Mutating a minibinder against a lipocalin-like domain-containing protein

The target was a lipocalin-like domain-containing protein: MKLKHIILFATLLLLISCNLKSPGVPKEKLNYVGRWESLSMKLVITKDGSVEYERVEAGTSKSANAPLQKFEGDNFVIGALGINTTFVVSKPPHEENGIWKMTVDGEELQRTMQ

The starting binder was: DEFSELMQAFEELMYEYAERTGDPEIYERFMKILRKAEGEEEQIKVLMQGYSILEHELDKLDEEEEEQ

This is the structural model for those sequences.
């Protein structure tokens, strides 16, 4: 009965695209792509180079989205407005007992299917 | 308005970053890029990105000071 509205609503959600100035994630770094979470940090990296990050602090959260500029070794750099910042990756993406993990800025993150 | 509030918030972080890093030209670099953005909606988007970048950089500087 309301199948048309469900399809239209799903189509509208797919229109949310962050077409930022980014060269994208290089082939050898594709295991960084995905949604990564810990108790205090969330990180979403897309194949086309969008980096969304969120920090949770004392019942509040801050979230932002900025374009990926490059990788420096295992670390990655986001940048906008002529300024850059580096996320320090001390343990790059790896699998432990079927769970993908990465340590970014000292936070151990687990990849989720969402 | 929303743009003015966001601009003020960004400028506060930018001035703190410039002072702590000794970068007196950051404001001019920022304004050159902001002026190129097409319309207020795009300027708000770019300011939000810059704010998050500066916030992350300031957190890193705070962590470095704690390690000393």
């Amino acid at each position: 009965m309301k199948l048309k509205h469900i399809i239209l609503f799903a189509t509208l959600l797919l229109l949310i695209s962050c077409n930022l100035k980014s060269p994208g994630v290089p082939k050898e770094k594709l295991n960084y792509v995905g949604r990564w979470e810990s108790l205090s940090m969330k990180l979403v990296i897309t194949k086309d180079g969008s980096v969304e990050y969120e920090r949770v602090e004392a019942g509040t959260s801050k979230s932002a989205n900025a374009p990926l500029q490059k990788f420096e070794g295992d670390n990655f750099v986001i940048g906008a407005l002529g300024i850059n910042t580096t996320f320090v990756v001390s343990k790059p993406p790896h699998e432990e007992n079927g769970i993908w993990k990465m340590t970014v800025d000292g936070e151990e993150l687990q990849r989720t299917m969402q | 308005d929303e743009f003015s509030e966001l601009m003020q918030a960004f400028e506060e972080l930018m001035y703190e970053y410039a002072e702590r890093t000794g970068d007196p030209e950051i404001y001019e670099r920022f304004m050159k890029i902001l002026r190129k953005a097409e319309g207020e909606e795009e300027q708000i988007k770019v300011l939000m990105q810059g704010y998050s970048i500066l916030e992350h950089e300031l957190d890193k500087l705070d962590e470095e000071e704690e390690e000393q």

All structures here were computer models, and every effect on binding was predicted from them rather than measured.

1. The first candidate changed the binder from L to Q at position 34 in helix 2, and from E to S at 55 and K to I at 60 in helix 3. L34 had grazed target L81, E55 had brushed target K62, and K60 had hydrogen-bonded to the backbone of target T86. It came out far behind in the prediction, with no reliable placement on the target. An isoleucine side chain cannot donate that hydrogen bond, which may have contributed.

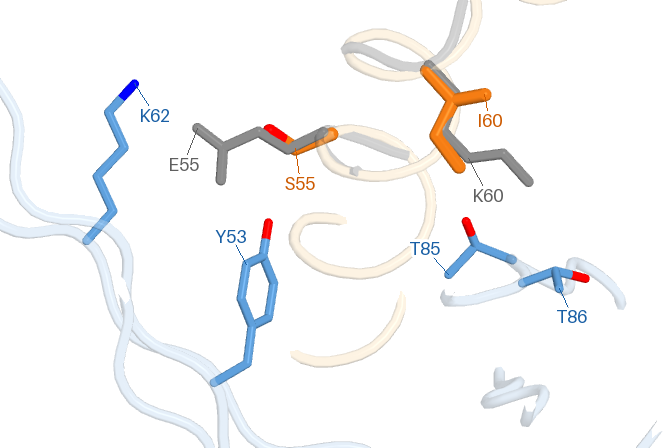
K to I at 60 and E to S at 55 near target Y53, K62, T85 and T86, with old side chains gray, new ones orange and target residues blue. Only one of the repeated predictions is pictured each time, with dashes for its possible hydrogen bonds; the text follows the consensus of the predictions, so the two can differ.

2. Helix 3 received K to Y at position 45, Q to W at 49 and K to G at 60. K45 had skimmed target C18, Q49 had rested against target A66 and A80, and K60 had bonded to the target backbone. The prediction put this candidate behind, and its docking was uncertain. Tryptophan might have crowded the alanines, while glycine would have given up the hydrogen bond and could have loosened the helix.

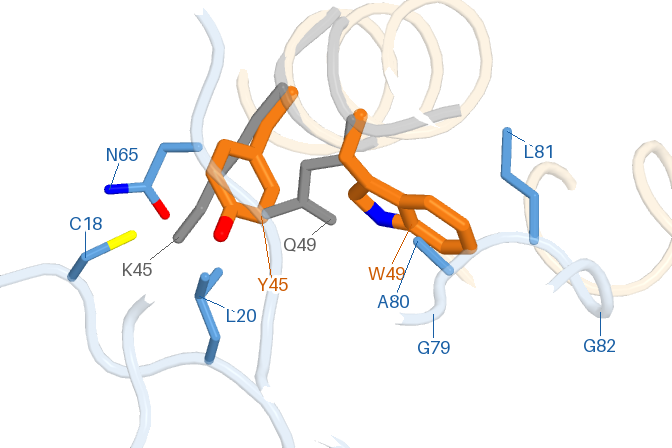
Q to W at 49 and K to Y at 45, with target C18, L20, N65, A80 and L81.

3. The mutations F to K at position 10 in helix 1 and F to Y at 30 in helix 2 altered rings that both lay against target L81. The candidate came out behind in the prediction, without a dependable pose. A charged lysine plausibly made a poor neighbor for that leucine, though its effect was not isolated.

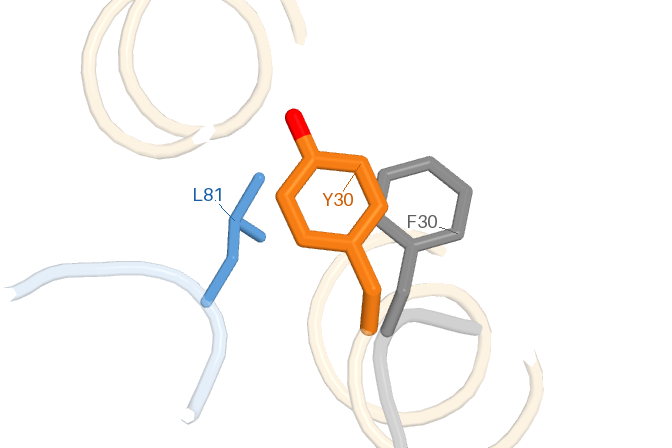
F to Y at 30 beside target L81.

4. In helix 2, I to N at position 33 replaced another side chain lying against target L81. This candidate finished about level with the parent sequence in the prediction and was not kept. Asparagine still reached L81, suggesting that the position could tolerate a neutral polar group.

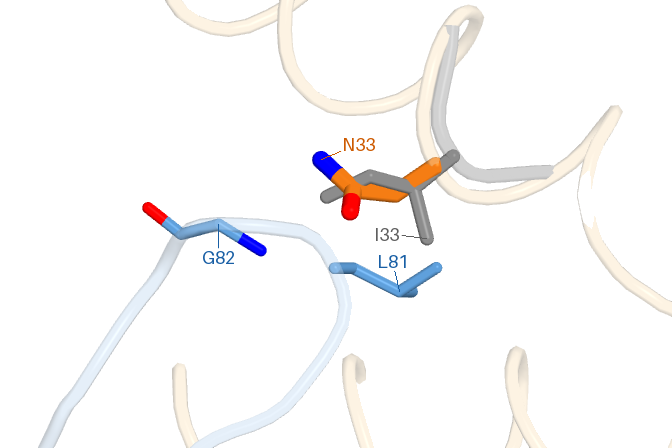
I to N at 33, with target L81 and G82.

5. This candidate combined F to Y at position 30 with two helix 3 mutations, L to V at 47 and L to F at 54. F30 had leaned on target L81, L47 had just reached it, and L54 had sat against target I83. It fell far behind in the prediction, and no trustworthy pose emerged. Reshaping several side chains at once may have spoiled the fit around those hydrophobic target residues.

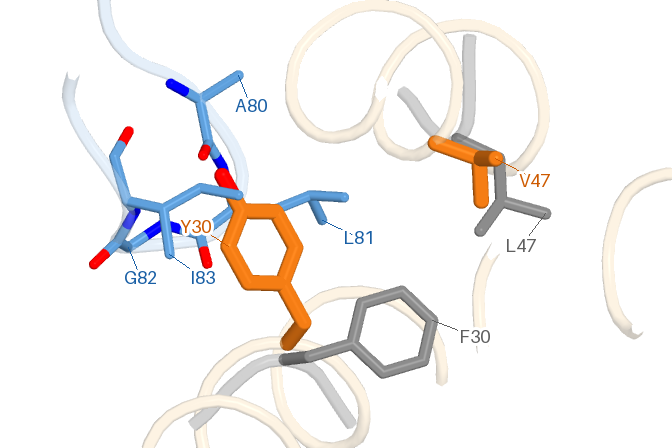
F to Y at 30 and L to V at 47, with target A80, L81, G82 and I83.

6. The mutation K to R at position 45 kept the positive charge on a residue that had only skimmed target C18. The prediction was essentially unchanged, and the parent sequence stayed. Arginine found no lasting partner on the target, so this position probably contributed little to the interface.

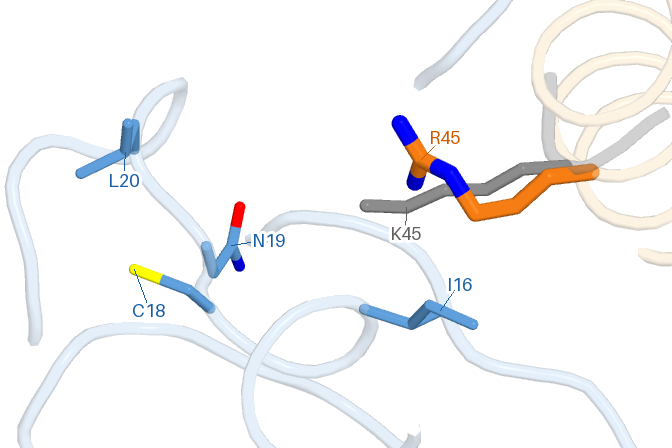
K to R at 45 near target I16, C18, N19 and L20.

7. In helix 3, H to L at position 56 removed a histidine that had nestled against target Y53, T85 and F87 and hydrogen-bonded to target T85 and D105. The candidate came out far ahead in the prediction and became the parent sequence. Leucine lay against target Y53 and K62. Binder E57 gained contact with target N84, binder K60 a hydrogen bond to target T85, and binder E63 a salt bridge to target K62, while binder I53 left target A80. A nonpolar side chain likely suited the tyrosine ring and the lysine's hydrocarbon stem, and may have let the helix settle into those new polar contacts.

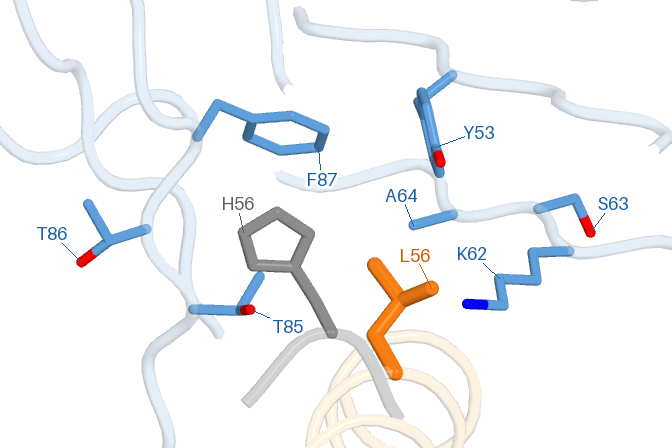
H to L at 56 among target Y53, K62, T85 and F87.

8. Next came A to L at position 37, in a binder loop that had brushed target L20, and L to E at 56, where leucine had met target Y53 and K62. The prediction left the pair far behind. L37 stayed peripheral and binder F30 reached target I83. E56 lay against target T85 and close to target D105, and binder E63 lost its salt bridge. Repulsion between the E56 and D105 carboxylates was the likeliest cause.

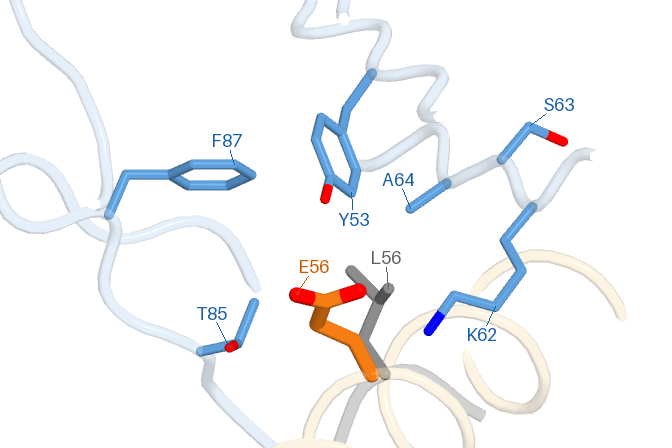
L to E at 56 among target Y53, K62, T85 and F87.

9. The mutations L to K at position 34 and E to R at 63, late in helix 3, both added positive charge. In the parent sequence, L34 had rested on target L81 and E63 had paired with target K62. This candidate came out far behind in the prediction and could not be placed with confidence. Arginine might have repelled K62, and lysine would have been costly to bury beside L81.

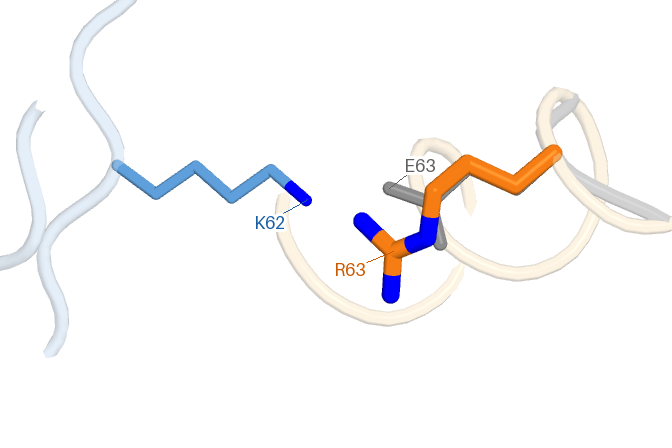
E to R at 63 beside target K62.

10. This candidate carried M to R at position 7 in helix 1, with R to A at 29 and I to K at 33 in helix 2. M7 had made no regular target contact, R29 had grazed target G82, and I33 had lain against target L20 and L81. In the prediction it landed far behind. K33 still met L81, but the binder shifted, forming other contacts while its F10 left target L81 and its I26 left target I83. A charge at 33 may have been harder to accommodate than the neutral asparagine tried earlier.

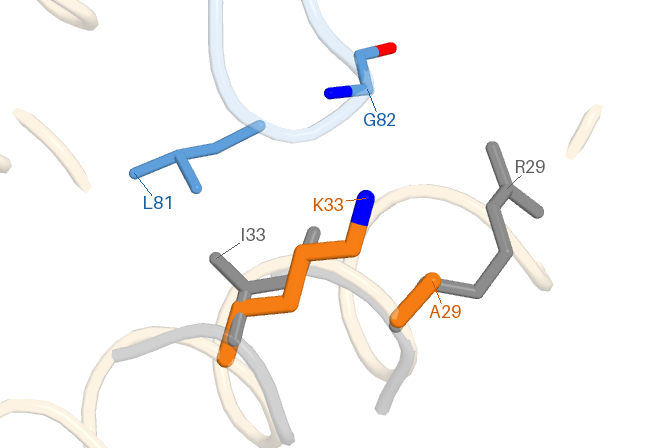
I to K at 33 and R to A at 29, with target L81 and G82.

11. The mutations were I to L at position 26 in helix 2, plus S to R at 52 and K to Q at 60 in helix 3. I26 had contacted target I83, S52 had sat against target A64, and K60 had hydrogen-bonded to target T85 and the T86 backbone. Together they came out far behind in the prediction. L26 only brushed target G82, R52 stayed against A64, and Q60 kept just the T85 bond, while binder D59 lost target K62. The missing backbone bond or the bulk at 52 could have been responsible.

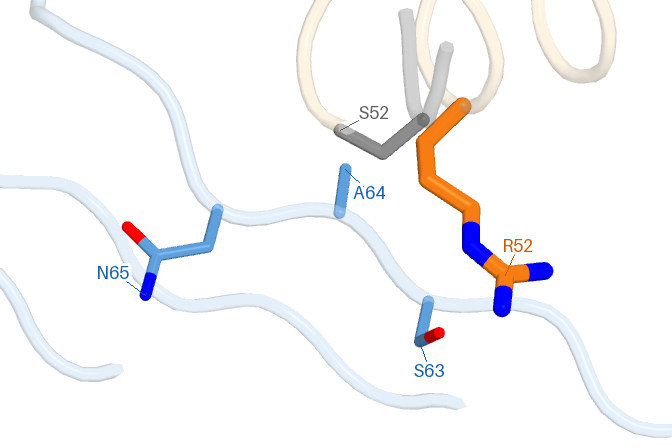
S to R at 52 beside target S63, A64 and N65.

12. A single mutation, L to M at position 34, put a more flexible side chain where leucine had rested on target L81. The prediction placed it far behind the parent sequence. Methionine held no consistent target contact. Binder V46 lost target L20 and binder D59 lost target K62, although binder R29 gained a hydrogen bond to the backbone of target G82. In this background, leucine apparently helped to keep the binder seated.

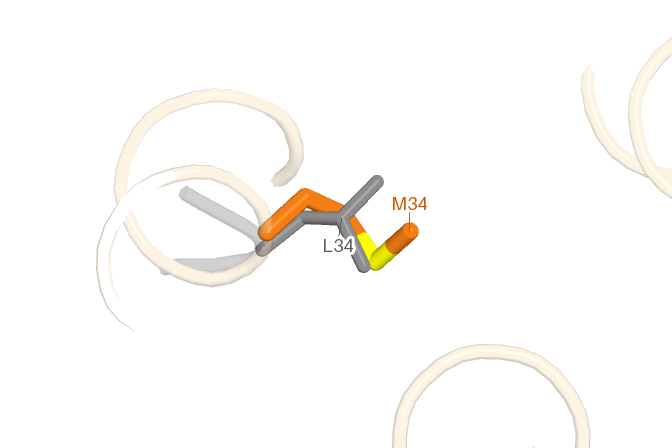
L to M at 34, with no target residue near enough to be drawn.

13. Aromatic rings entered through K to W at position 36 in helix 2 and E to Y at 57 in helix 3. K36 had skimmed target L20, whereas E57 had lain against target N84 and T85 and hydrogen-bonded to the latter. The candidate ended far behind in the prediction. W36 grazed target I16, Y57 met target I83, and the binder moved, taking its F10 and V46 off target L81. Losing the glutamate's hydrogen bond may have let the helix slip.

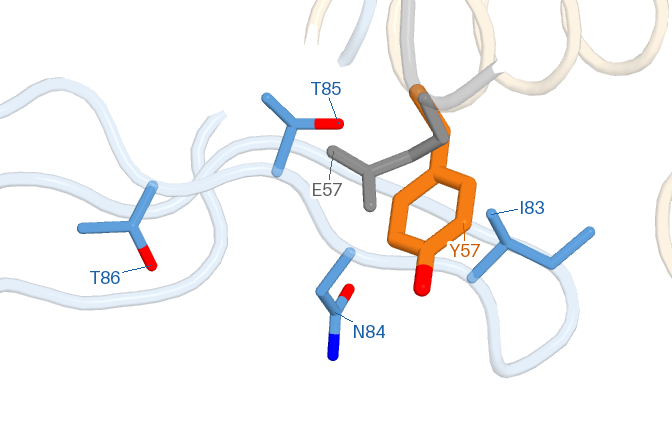
E to Y at 57, with target I83, N84, T85 and T86.

14. On its own, L to V at position 47 shortened a side chain that had only just reached target L81. It came out far behind in the prediction. Valine had no persistent target contact, and binder F10, V46 and I53 lost target L81, L20 and I78, respectively. Gains elsewhere, including a salt bridge from binder K60 to target D105, did not compensate. Leucine may have supported the surrounding packing more than its slight contact implied.

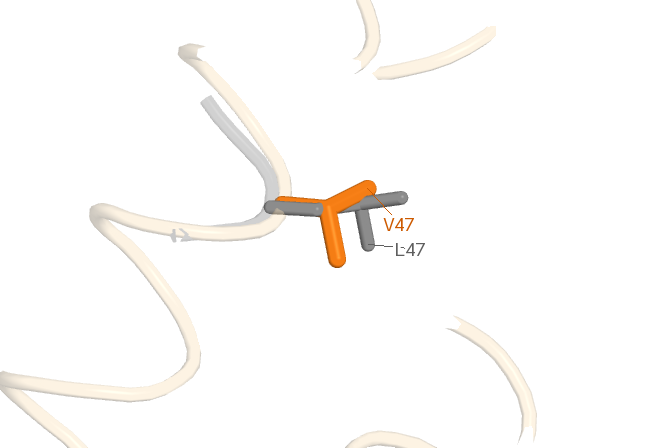
L to V at 47, with no target residue within drawing distance.

15. Each helix received a leucine, through F to L at position 3, I to L at 26 and V to L at 46. F3 had lacked a steady target partner, I26 had met target I83, and V46 had contacted target L20 and L81. The prediction put this candidate ahead, and all three mutations passed into the parent sequence. L3 remained unengaged, L26 only brushed I83, and L46 lay against L81. These contacts did not explain the gain.

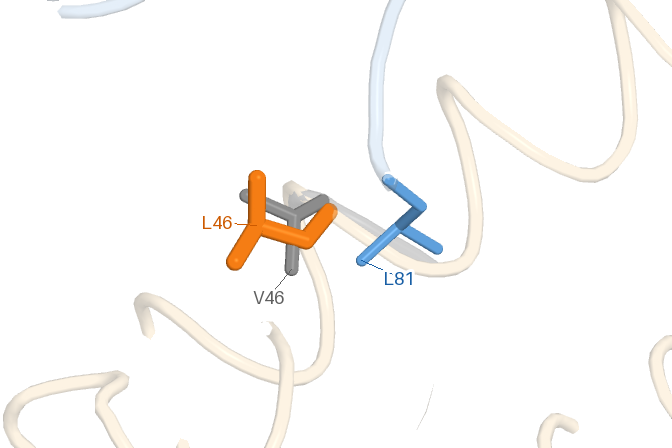
V to L at 46 beside target L81.

16. This candidate paired L to M at position 34 with S to G at 52. By now L34 only grazed target L81, while S52 still sat against target A64. It came out ahead in the prediction, and both mutations were kept. M34 settled against L81, and G52 lightly touched target S63 and A64. Since the same methionine had fallen far behind on its own, its value probably depended on the glycine or on the recently added leucines.

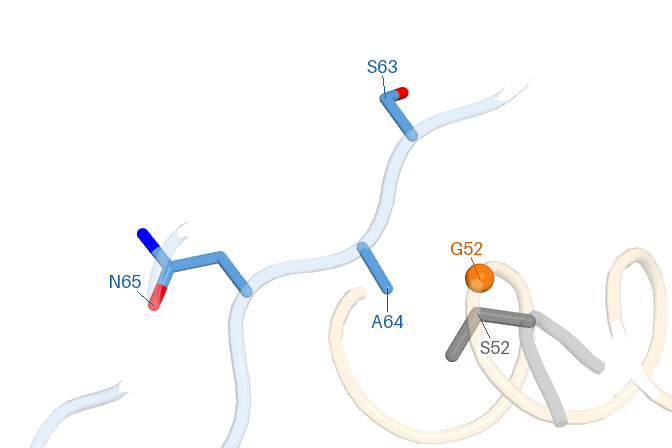
S to G at 52 beside target S63, A64 and N65.

17. In helix 3, L to M at position 47 and Q to Y at 49 replaced residues that had brushed target L81 and rested on target A66, respectively. The pair trailed far behind in the prediction. Tyrosine spread across target L20, N65, A66, P67 and A80, but M47 made no stable contact. Despite some gains nearby, binder F10 lost target I83, binder M34 lost target L81 and binder L56 lost target K62. The wider footprint at 49 seemingly could not offset the disturbed packing elsewhere.

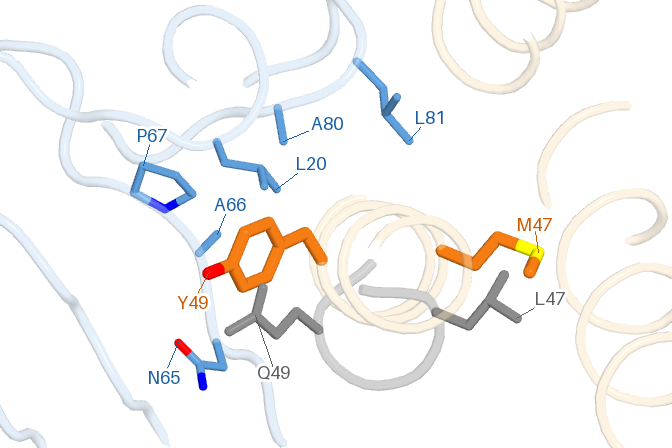
Q to Y at 49 and L to M at 47, with target L20, N65, A66, P67, A80 and L81.

18. The next mutations were K to Y at position 36, which had lacked a regular target contact, and L to V at 54, which had lain against target I83. The candidate came out far behind in the prediction. Y36 skimmed target I16 and V54 still met I83, but the salt bridge between binder E63 and target K62 disappeared. Valine, shorter and less suited to a helix, may have altered how helix 3 sat.

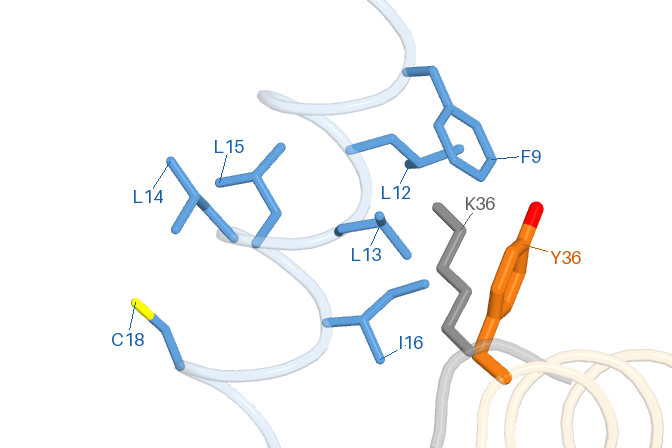
K to Y at 36 near target L12, L13, I16 and C18.

19. This candidate joined F to Y at position 30, where the ring had leaned on target L81, to E to A at 66, an unengaged residue near the end of helix 3. It moved ahead in the prediction, and both mutations were retained. Y30 kept the L81 contact, and binder L47 now lay against L81 as well. Tyrosine thus appeared acceptable here, after falling behind in other combinations, but neither mutation could be credited alone.

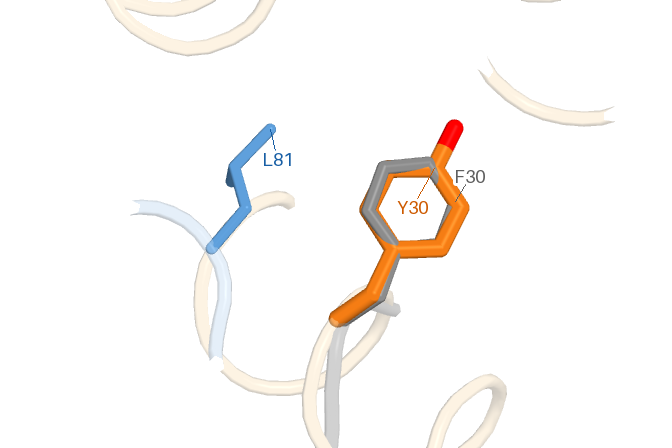
F to Y at 30 next to target L81.

The best design overall was candidate 19, which came out far ahead of the starting binder in the prediction and had a confidently modelled interface. It carried the new residues L3, L26, Y30, M34, L46, G52, L56 and A66, giving this sequence: DELSELMQAFEELMYEYAERTGDPELYERYMKIMRKAEGEEEQIKLLMQGYGILELELDKLDEEEAEQ

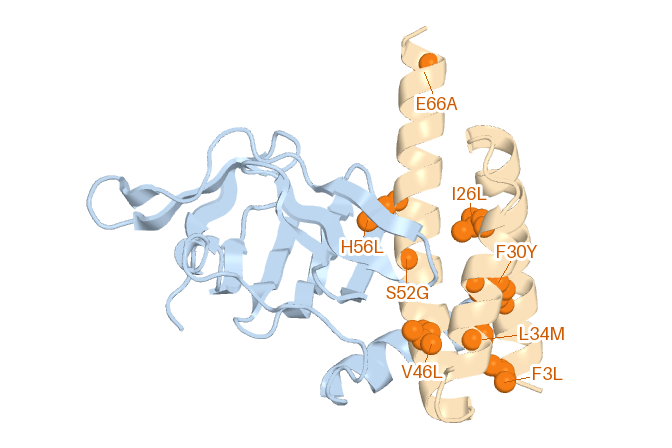
The whole final complex, with the target pale blue, the binder pale orange and side chains that differ from the start shown as orange spheres.

The predictions favored a binder that wrapped target L81 and I83 in nonpolar and aromatic side chains. Binder F10, Y30, I33, M34, L46 and L47 surrounded L81, while binder F10, Y17, L26, I53 and L54 met I83. Helix 3 ran along the target's strands, where its I53, never mutated, reached from target A66 to I78 and T85. The clearest single preference was for leucine at binder position 56, against target Y53 and K62. Around it, the favored designs kept polar partners: binder E57 and K60 for target T85, the same lysine for the target T86 backbone, and an acidic binder residue, D59 or E63, for target K62. They also kept glutamine at 49 and a small residue at 52, facing target A66 and A64.

The predictions disfavored shortening binder L47 to valine, and accepted methionine at 34 only alongside other changes. With less certainty, because the mutations came in groups, they argued against positive charge at binder positions 10, 33, 34 and 63, negative charge at 56 near target D105, bulky side chains at 49 and 52, replacing the leucine at 54, and giving up the hydrogen bonds at 57 and 60.